Researcher: The target is a fibronectin type III-like domain-containing protein from Bacillaceae.

Target sequence: MYPFGFGLSYTSFNFENLAVNSPEVTKESLVTISIDVSNTGLRAGEEVVQLYISDVVASRVRPVKELKGFKKINLQPGERQTVTFEIDINSLGFYNEAMEYIIEPGLFKVFIGSNSQEGIEGEFRVVEK

Starting minibinder: QNEGRLSEEEMDRILEYLRQMYEEWIRNRSMSRAEFMNEVYSYLMQMRRENGIPYSYVRELMRRFVEMMKALQ

A model of the two together, with the target as the first chain:
Amino acid sequence: MYPFGFGLSYTSFNFENLAVNSPEVTKESLVTISIDVSNTGLRAGEEVVQLYISDVVASRVRPVKELKGFKKINLQPGERQTVTFEIDINSLGFYNEAMEYIIEPGLFKVFIGSNSQEGIEGEFRVVEK
Amino acid sequence: QNEGRLSEEEMDRILEYLRQMYEEWIRNRSMSRAEFMNEVYSYLMQMRRENGIPYSYVRELMRRFVEMMKALQ
């Protein structure tokens, strides 16, 4: 069965209160990112909550925004749920021309929404030890 | 019960496939070395997600692959 395929379910969802557990993290740590999702419509519905992360410093050759997680939730009318993602900072790196895996220090943008275009933003900074 | 695991034999088979990708890349030169490395990384990341394999395996495979590429230069 395939109840989605309609980016719009029969109800509406609101995203708010994006929170990052620390504004600064090192490459050896985890970052915890959360968001509140509410069903603001009149019917029960399902939402696929998508997390994207991008490295703001444009030294990479790869796309700037990458899907790093998603969670499917079901909400009754008026119901609110907090969705949490844990991201290993070590997974945010890339390979350079010297074939070294590096994690660039600097600002990273977080985006959580129903797709890559609709959602809310947050940020955190990867710092050197 | 647990996440997927890779035996050393399976690791070797994956490495052999990566070596073939490297030989094709060298022959074609269709992208930069950084672009190629990140394509391989993306392939392994997709493979691990599809098979429920811990990220640590991708890290080890990439480490071995880089060693192999350096030895072939």

Modeller: All structures and changes in binding described here are predictions, not measurements.

Researcher: The binder's Pro54 sits in a loop, with no lasting target contact. Is predicted binding impaired by Pro54→Lys?

Modeller: Not at all; it's enhanced, and this variant becomes the parent for further swaps. Lys54 makes no lasting contact either, but binder Arg49 now rests against target Leu67 and hydrogen-bonds to its backbone. Removing a rigid proline may let the neighbouring helix settle.

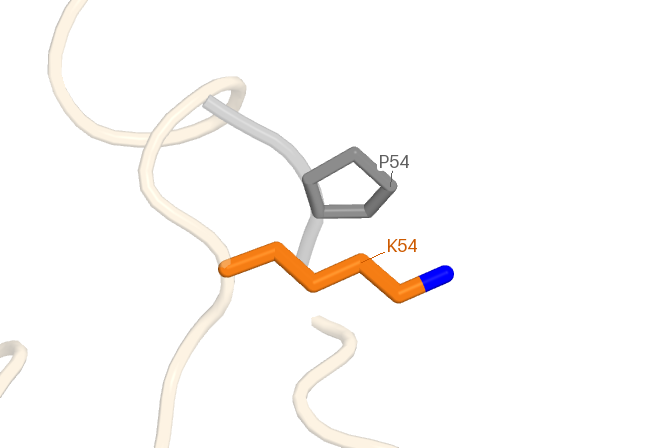
Pro54→Lys, old side chain gray and new orange; target residues, blue in close-ups, are too distant to appear here. In every panel, a dashed line is a polar contact in that particular model; a bond that most other predictions lack is treated as absent in the text.

Researcher: Binder Tyr55, in helix 3, lies against target Ser91. Does modelled binding survive Tyr55→Arg intact?

Modeller: No, it weakens, so the parent stays. Arg55 finds no steady partner, and binder Tyr41 loses its hydrogen bonds to target Ser91 and Tyr101. The ring probably helps seat this edge of the interface.

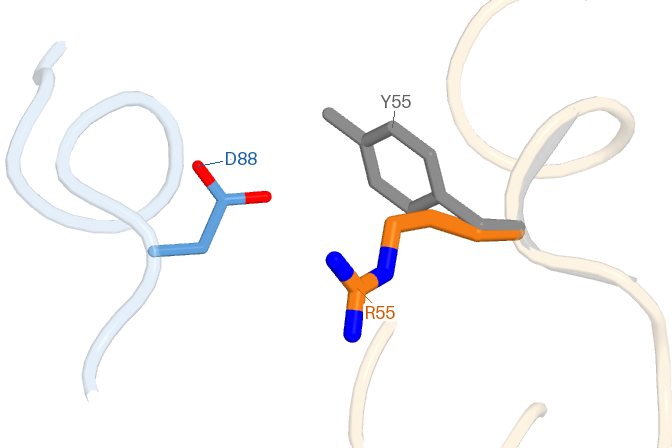
Tyr55→Arg near target Asp88, with the old binder overlaid on the new pose.

Researcher: In binder helix 2, Ser42 grazes target Pro63 and Glu66, and Met45 grazes target Lys68. Do Ser42→Arg and Met45→Tyr strengthen or weaken the predicted complex?

Modeller: They weaken it and are dropped. Tyr45 meets target Glu66, Arg42 holds nothing, and the binder shifts, its Arg33 losing contacts with target Glu97 and Met99. The added bulk may displace the helix, but neither swap can be singled out.

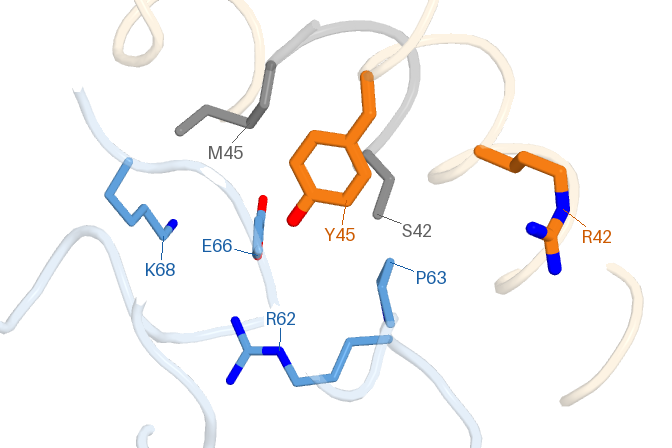
Ser42→Arg and Met45→Tyr with target Arg62, Pro63, Glu66 and Lys68.

Researcher: Binder Asn38, in helix 2, touches target Val61, Phe94 and Tyr95, and hydrogen-bonds to the Tyr95 backbone. Is computed binding impaired by Asn38→Ile?

Modeller: Yes, severely, so Asn38 stays. The variant cannot be placed reliably on the target. Isoleucine's side chain cannot hydrogen-bond, which probably removes an anchor.

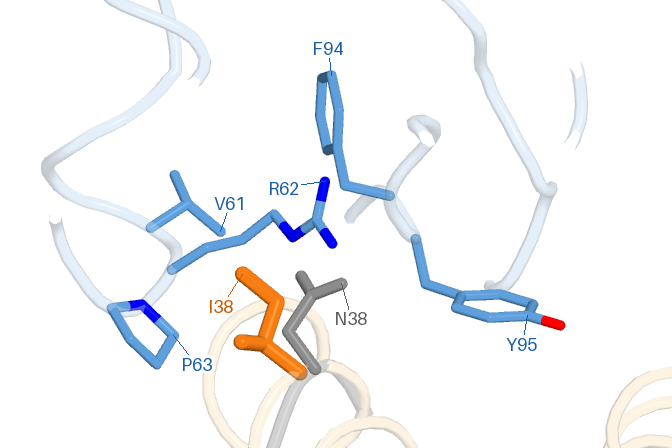
Asn38→Ile overlaid on the parent's pose, with target Val61, Arg62, Pro63, Phe94 and Tyr95.

Researcher: In the same helix, Arg33 hydrogen-bonds to the target's Glu97 backbone and touches its Met99. Binder Tyr41 lies against target Tyr95 and Tyr101, bonding to Tyr101 and the Ser91 backbone. Does predicted binding survive Arg33→Pro with Tyr41→His?

Modeller: No, it weakens sharply, and both are discarded. No dependable pose emerges. Proline cannot make arginine's side-chain bond, and histidine may be too short to bridge tyrosine's partners; either could be responsible.

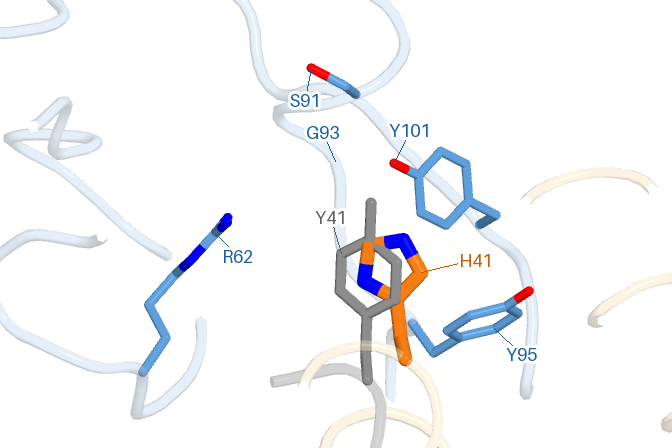
Tyr41→His with target Arg62, Ser91, Gly93, Tyr95 and Tyr101.

Researcher: Also in helix 2, Ala34 touches target Asn96 and Glu97, its backbone bonding to the latter, while binder Met37 contacts target Tyr95 and Met99. Do Ala34→Trp and Met37→Phe strengthen or weaken the modelled complex?

Modeller: They weaken it greatly, and the parent stands. The binder's placement becomes uncertain, perhaps because this close-fitting patch lacks room for one or both aromatic groups.

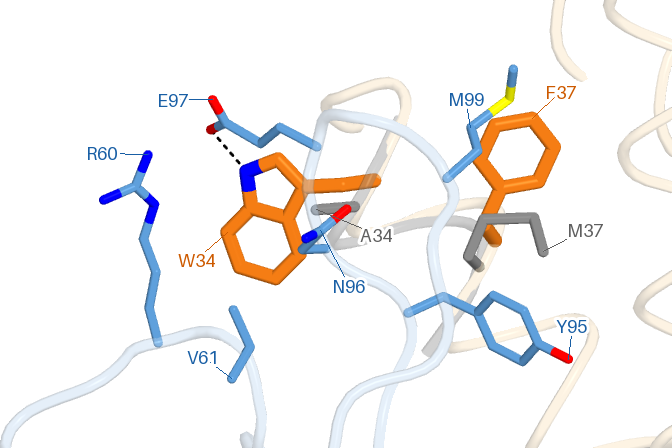
Ala34→Trp and Met37→Phe with target Tyr95, Asn96, Glu97 and Met99.

Researcher: In binder helix 3, Tyr55 touches target Ser91, and Arg59 touches target Tyr101. Is predicted binding impaired by Tyr55→Phe with Arg59→His?

Modeller: Yes, impaired, so neither is kept. Both new residues retain those contacts, but binder Tyr41 loses its bond to the target's Ser91 backbone. That indirect loss may explain the result.

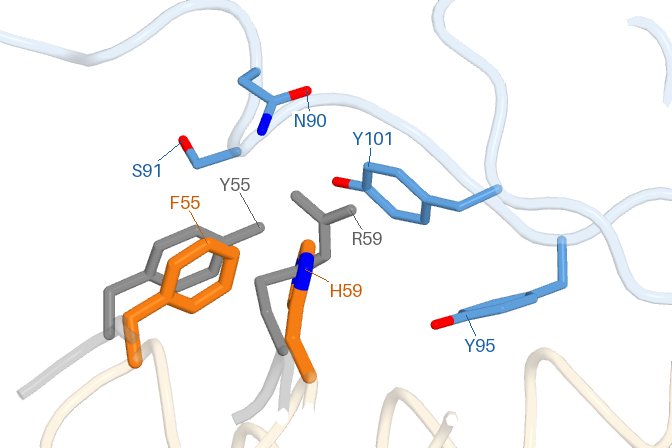
Tyr55→Phe and Arg59→His with target Asn90, Ser91, Tyr95 and Tyr101.

Researcher: Binder Met37 rests on target Tyr95 and Met99. Does computed binding survive Met37→Leu intact?

Modeller: Yes, essentially unchanged, and the parent keeps methionine. Leucine reaches the same partners, suggesting that either medium-sized hydrophobic side chain fits.

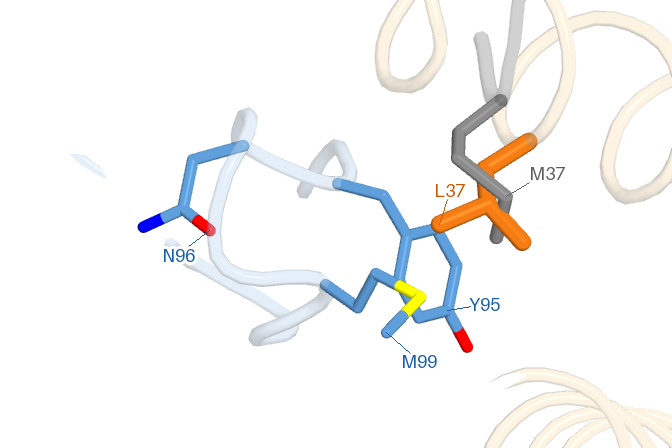
Met37→Leu with target Tyr95, Asn96 and Met99.

Researcher: Binder Arg59 leans on target Tyr101. Does Arg59→Tyr strengthen or weaken the predicted complex?

Modeller: It weakens it, so arginine stays. Tyr59 has no stable contact, binder Tyr41 loses its bond to target Ser91, and binder Arg49 leaves target Leu67. A rigid ring may fit less readily here than a flexible chain.

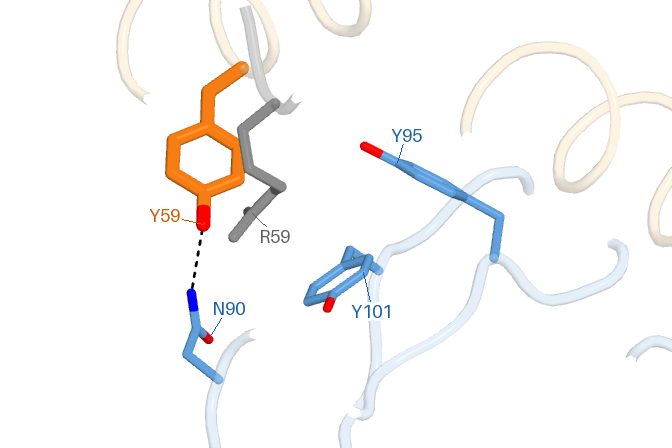
Arg59→Tyr with target Asn90, Tyr95 and Tyr101.

Researcher: Binder Ala34 contacts target Asn96 and Glu97. Farther along helix 2, Arg49 touches target Leu67 and bonds to its backbone. Is modelled binding impaired by Ala34→Gly with Arg49→Ile?

Modeller: Not at all; it's enhanced, making this the parent. Gly34 keeps the backbone bond to target Glu97, while Ile49 lies across target Leu67, Lys68, Gly69 and Phe70. Binder Tyr55 also gains contact with target Asp88 and a hydrogen bond to Asn90. Broader nonpolar packing on the strand plausibly helps, though the swaps' contributions cannot be separated.

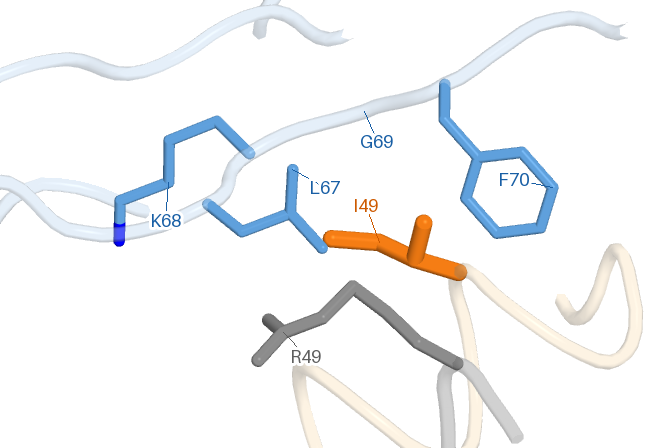
Arg49→Ile with target Leu67, Lys68, Gly69 and Phe70.

Researcher: Binder Glu35, in helix 2, only brushes target Glu97. Does predicted binding survive Glu35→Asp intact?

Modeller: Yes, at about the same level, so the parent is unchanged. Asp35 forms a salt bridge with target Arg60, whose benefit may be offset by the cost of shedding water.

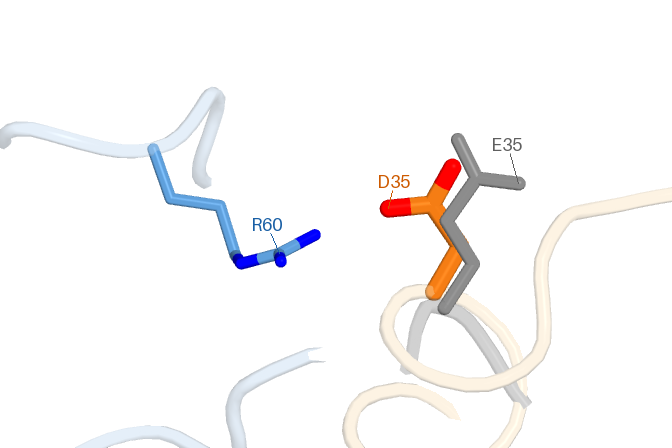
Glu35→Asp with target Arg60.

Researcher: Binder Lys70, in helix 3, lies against target Met99. Does Lys70→Tyr strengthen or weaken the computed complex?

Modeller: It does neither, and lysine stays. Tyrosine touches the same methionine, so its ring apparently offers little beyond lysine's hydrocarbon stem.

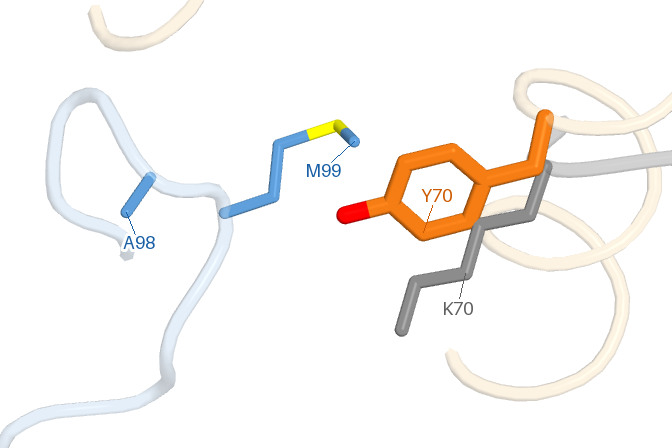
Lys70→Tyr with target Ala98 and Met99.

Researcher: Binder Met45 now just skims target Ser91. Is predicted binding impaired by Met45→Tyr alone?

Modeller: No, it's enhanced, and this becomes the parent. Tyr45 presses against target Lys68 and Ser91 and hydrogen-bonds to the Lys68 backbone, probably filling space that methionine left loose. The earlier setback with this swap may reflect its pairing with Ser42→Arg, or the different parent.

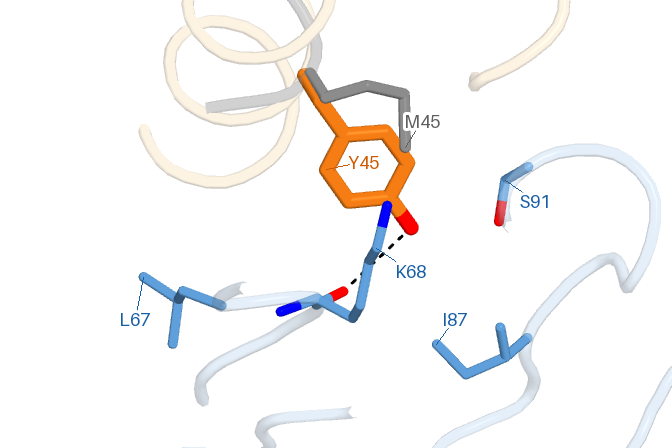
Met45→Tyr with target Leu67, Lys68, Ile87 and Ser91.

Researcher: Binder Tyr45 holds those contacts, while binder Tyr55 touches target Asp88, Asn90 and Ser91 and bonds to Asn90. Does modelled binding survive Tyr45→His with Tyr55→Phe?

Modeller: No, it weakens greatly, so both tyrosines stay. His45 bonds to target Lys68, but no longer to its backbone, and loses Ser91. Phe55 loses target Asp88 and the Asn90 bond. One or both hydroxyls probably matter.

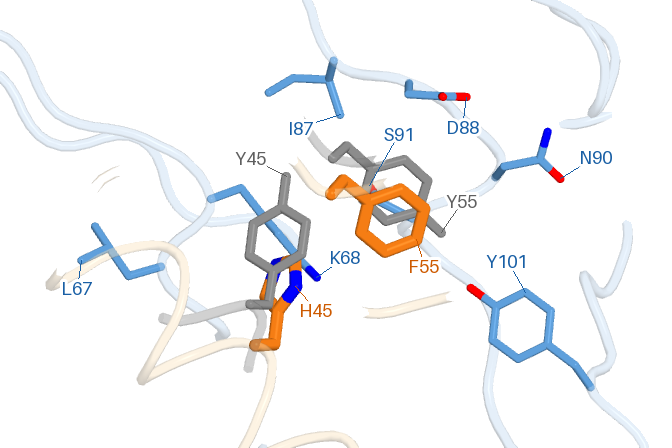
Tyr45→His and Tyr55→Phe with target Lys68, Asp88, Asn90 and Ser91.

Researcher: Binder Arg33 hydrogen-bonds with target Glu97 and touches Met99; binder Met37 meets target Tyr95 and Met99. Do Arg33→Ile and Met37→Leu strengthen or weaken the predicted complex?

Modeller: They strengthen it, and both join the parent. Ile33 gives up the hydrogen bonds and nestles against target Glu97 and Met99, while Leu37 keeps methionine's partners. Since Met37→Leu alone is neutral in an earlier parent, isoleucine's packing is the likelier cause, though the two may cooperate.

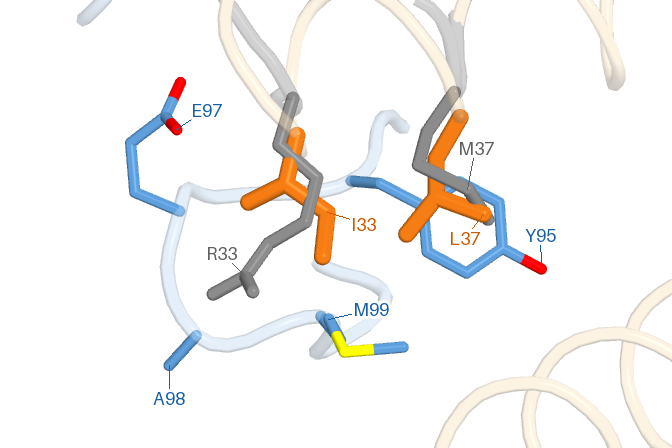
Arg33→Ile and Met37→Leu with target Tyr95, Glu97, Ala98 and Met99.

Researcher: Binder Tyr55 covers target Asp88, Asn90 and Ser91, now bonding to both the side chain and backbone of Asn90. Is computed binding impaired by Tyr55→Ser?

Modeller: Yes, impaired, and the swap is dropped. Serine scarcely reaches target Asp88, and binder Tyr45 loses its bond to target Lys68. A hydroxyl seems insufficient without the ring's reach.

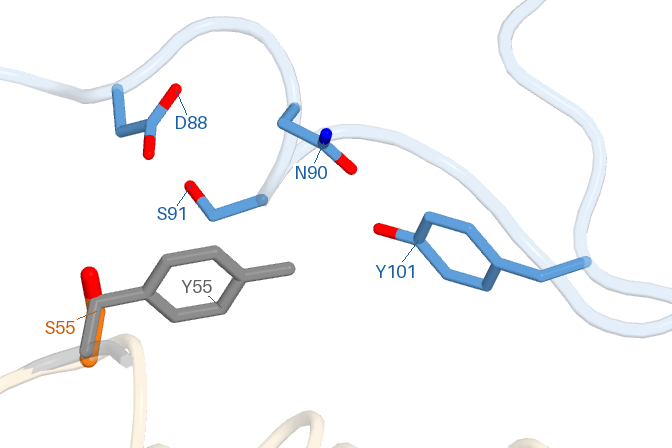
Tyr55→Ser with target Asp88, Asn90, Ser91 and Tyr101.

Researcher: In this parent, Tyr45 still bonds to target Lys68, and Tyr55 to target Asn90. Does predicted binding survive Tyr45→His with Tyr55→Phe here?

Modeller: No, it again falls steeply, and the parent stands. His45 touches target Lys68, and Phe55 target Asn90 and Ser91, but neither hydrogen-bonds. Ring packing alone appears inadequate for this pair.

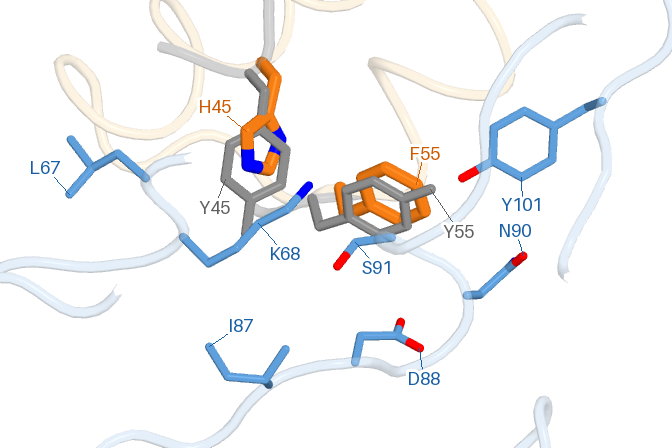
Tyr45→His and Tyr55→Phe beside target Lys68, Asp88, Asn90 and Ser91.

Researcher: Binder Ile33 contacts target Glu97 and Met99, and binder Tyr45 holds target Lys68 and Ser91. Do Ile33→Val and Tyr45→Met strengthen or weaken the modelled complex?

Modeller: They weaken it considerably, and neither is kept. Val33 retains its partners, whereas Met45 only grazes its own and lacks the backbone bond. Given the earlier single swap at 45, losing tyrosine probably accounts for much of this, though valine may contribute.

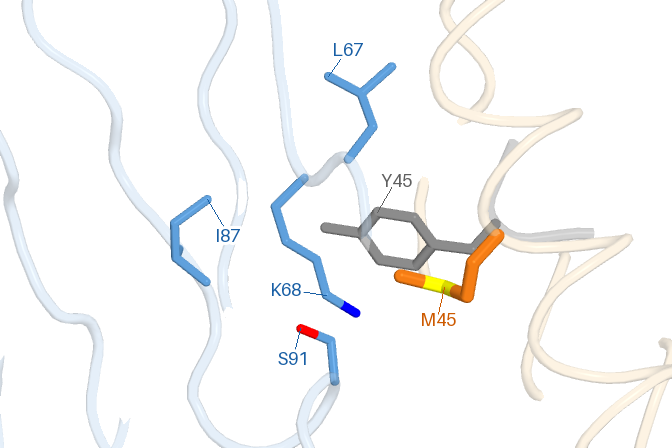
Tyr45→Met with target Leu67, Lys68, Ile87 and Ser91.

Researcher: Which design is best overall?

Modeller: The one carrying Arg33→Ile, Ala34→Gly, Met37→Leu, Met45→Tyr, Arg49→Ile and Pro54→Lys. It is predicted to bind far better than the start, with a confidently modelled interface.

Final sequence: QNEGRLSEEEMDRILEYLRQMYEEWIRNRSMSIGEFLNEVYSYLYQMRIENGIKYSYVRELMRRFVEMMKALQ

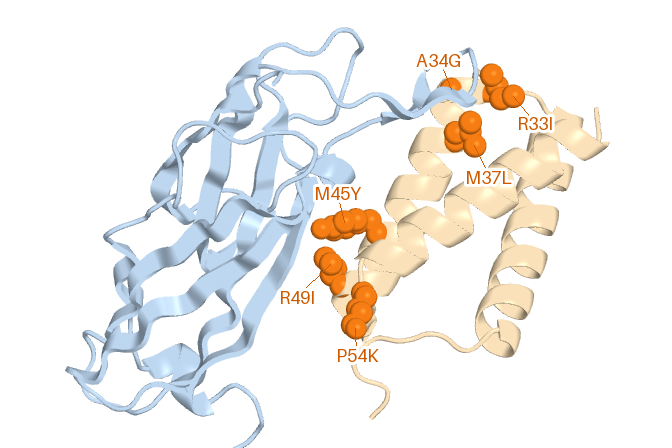
The final complex, with the target pale blue, the binder pale orange and side chains that differ from the start as orange spheres.

Researcher: What does this target want from a binder?

Modeller: The predictions favor side chains that hydrogen-bond to the target's backbone while packing against it. Binder Asn38 does this at target Tyr95, and binder tyrosines 41, 45 and 55 do it at target Ser91, Lys68 and Asn90, respectively.

Around these, they favor medium-sized hydrophobic binder residues: isoleucine at 33 and leucine or methionine at 37 beside target Met99, and isoleucine at 49 along the target's Leu67 to Phe70 strand. A small residue suits binder position 34, and lysine does better than proline at 54. The preferences at 33, 34, 41 and 49 rest on paired swaps, so they are less certain.

The predictions argue against isoleucine at binder position 38, replacing the three tyrosines, tyrosine at 59, and aromatic bulk at 34 and 37 together. A salt bridge from 35 or a ring at 70 brings no expected gain.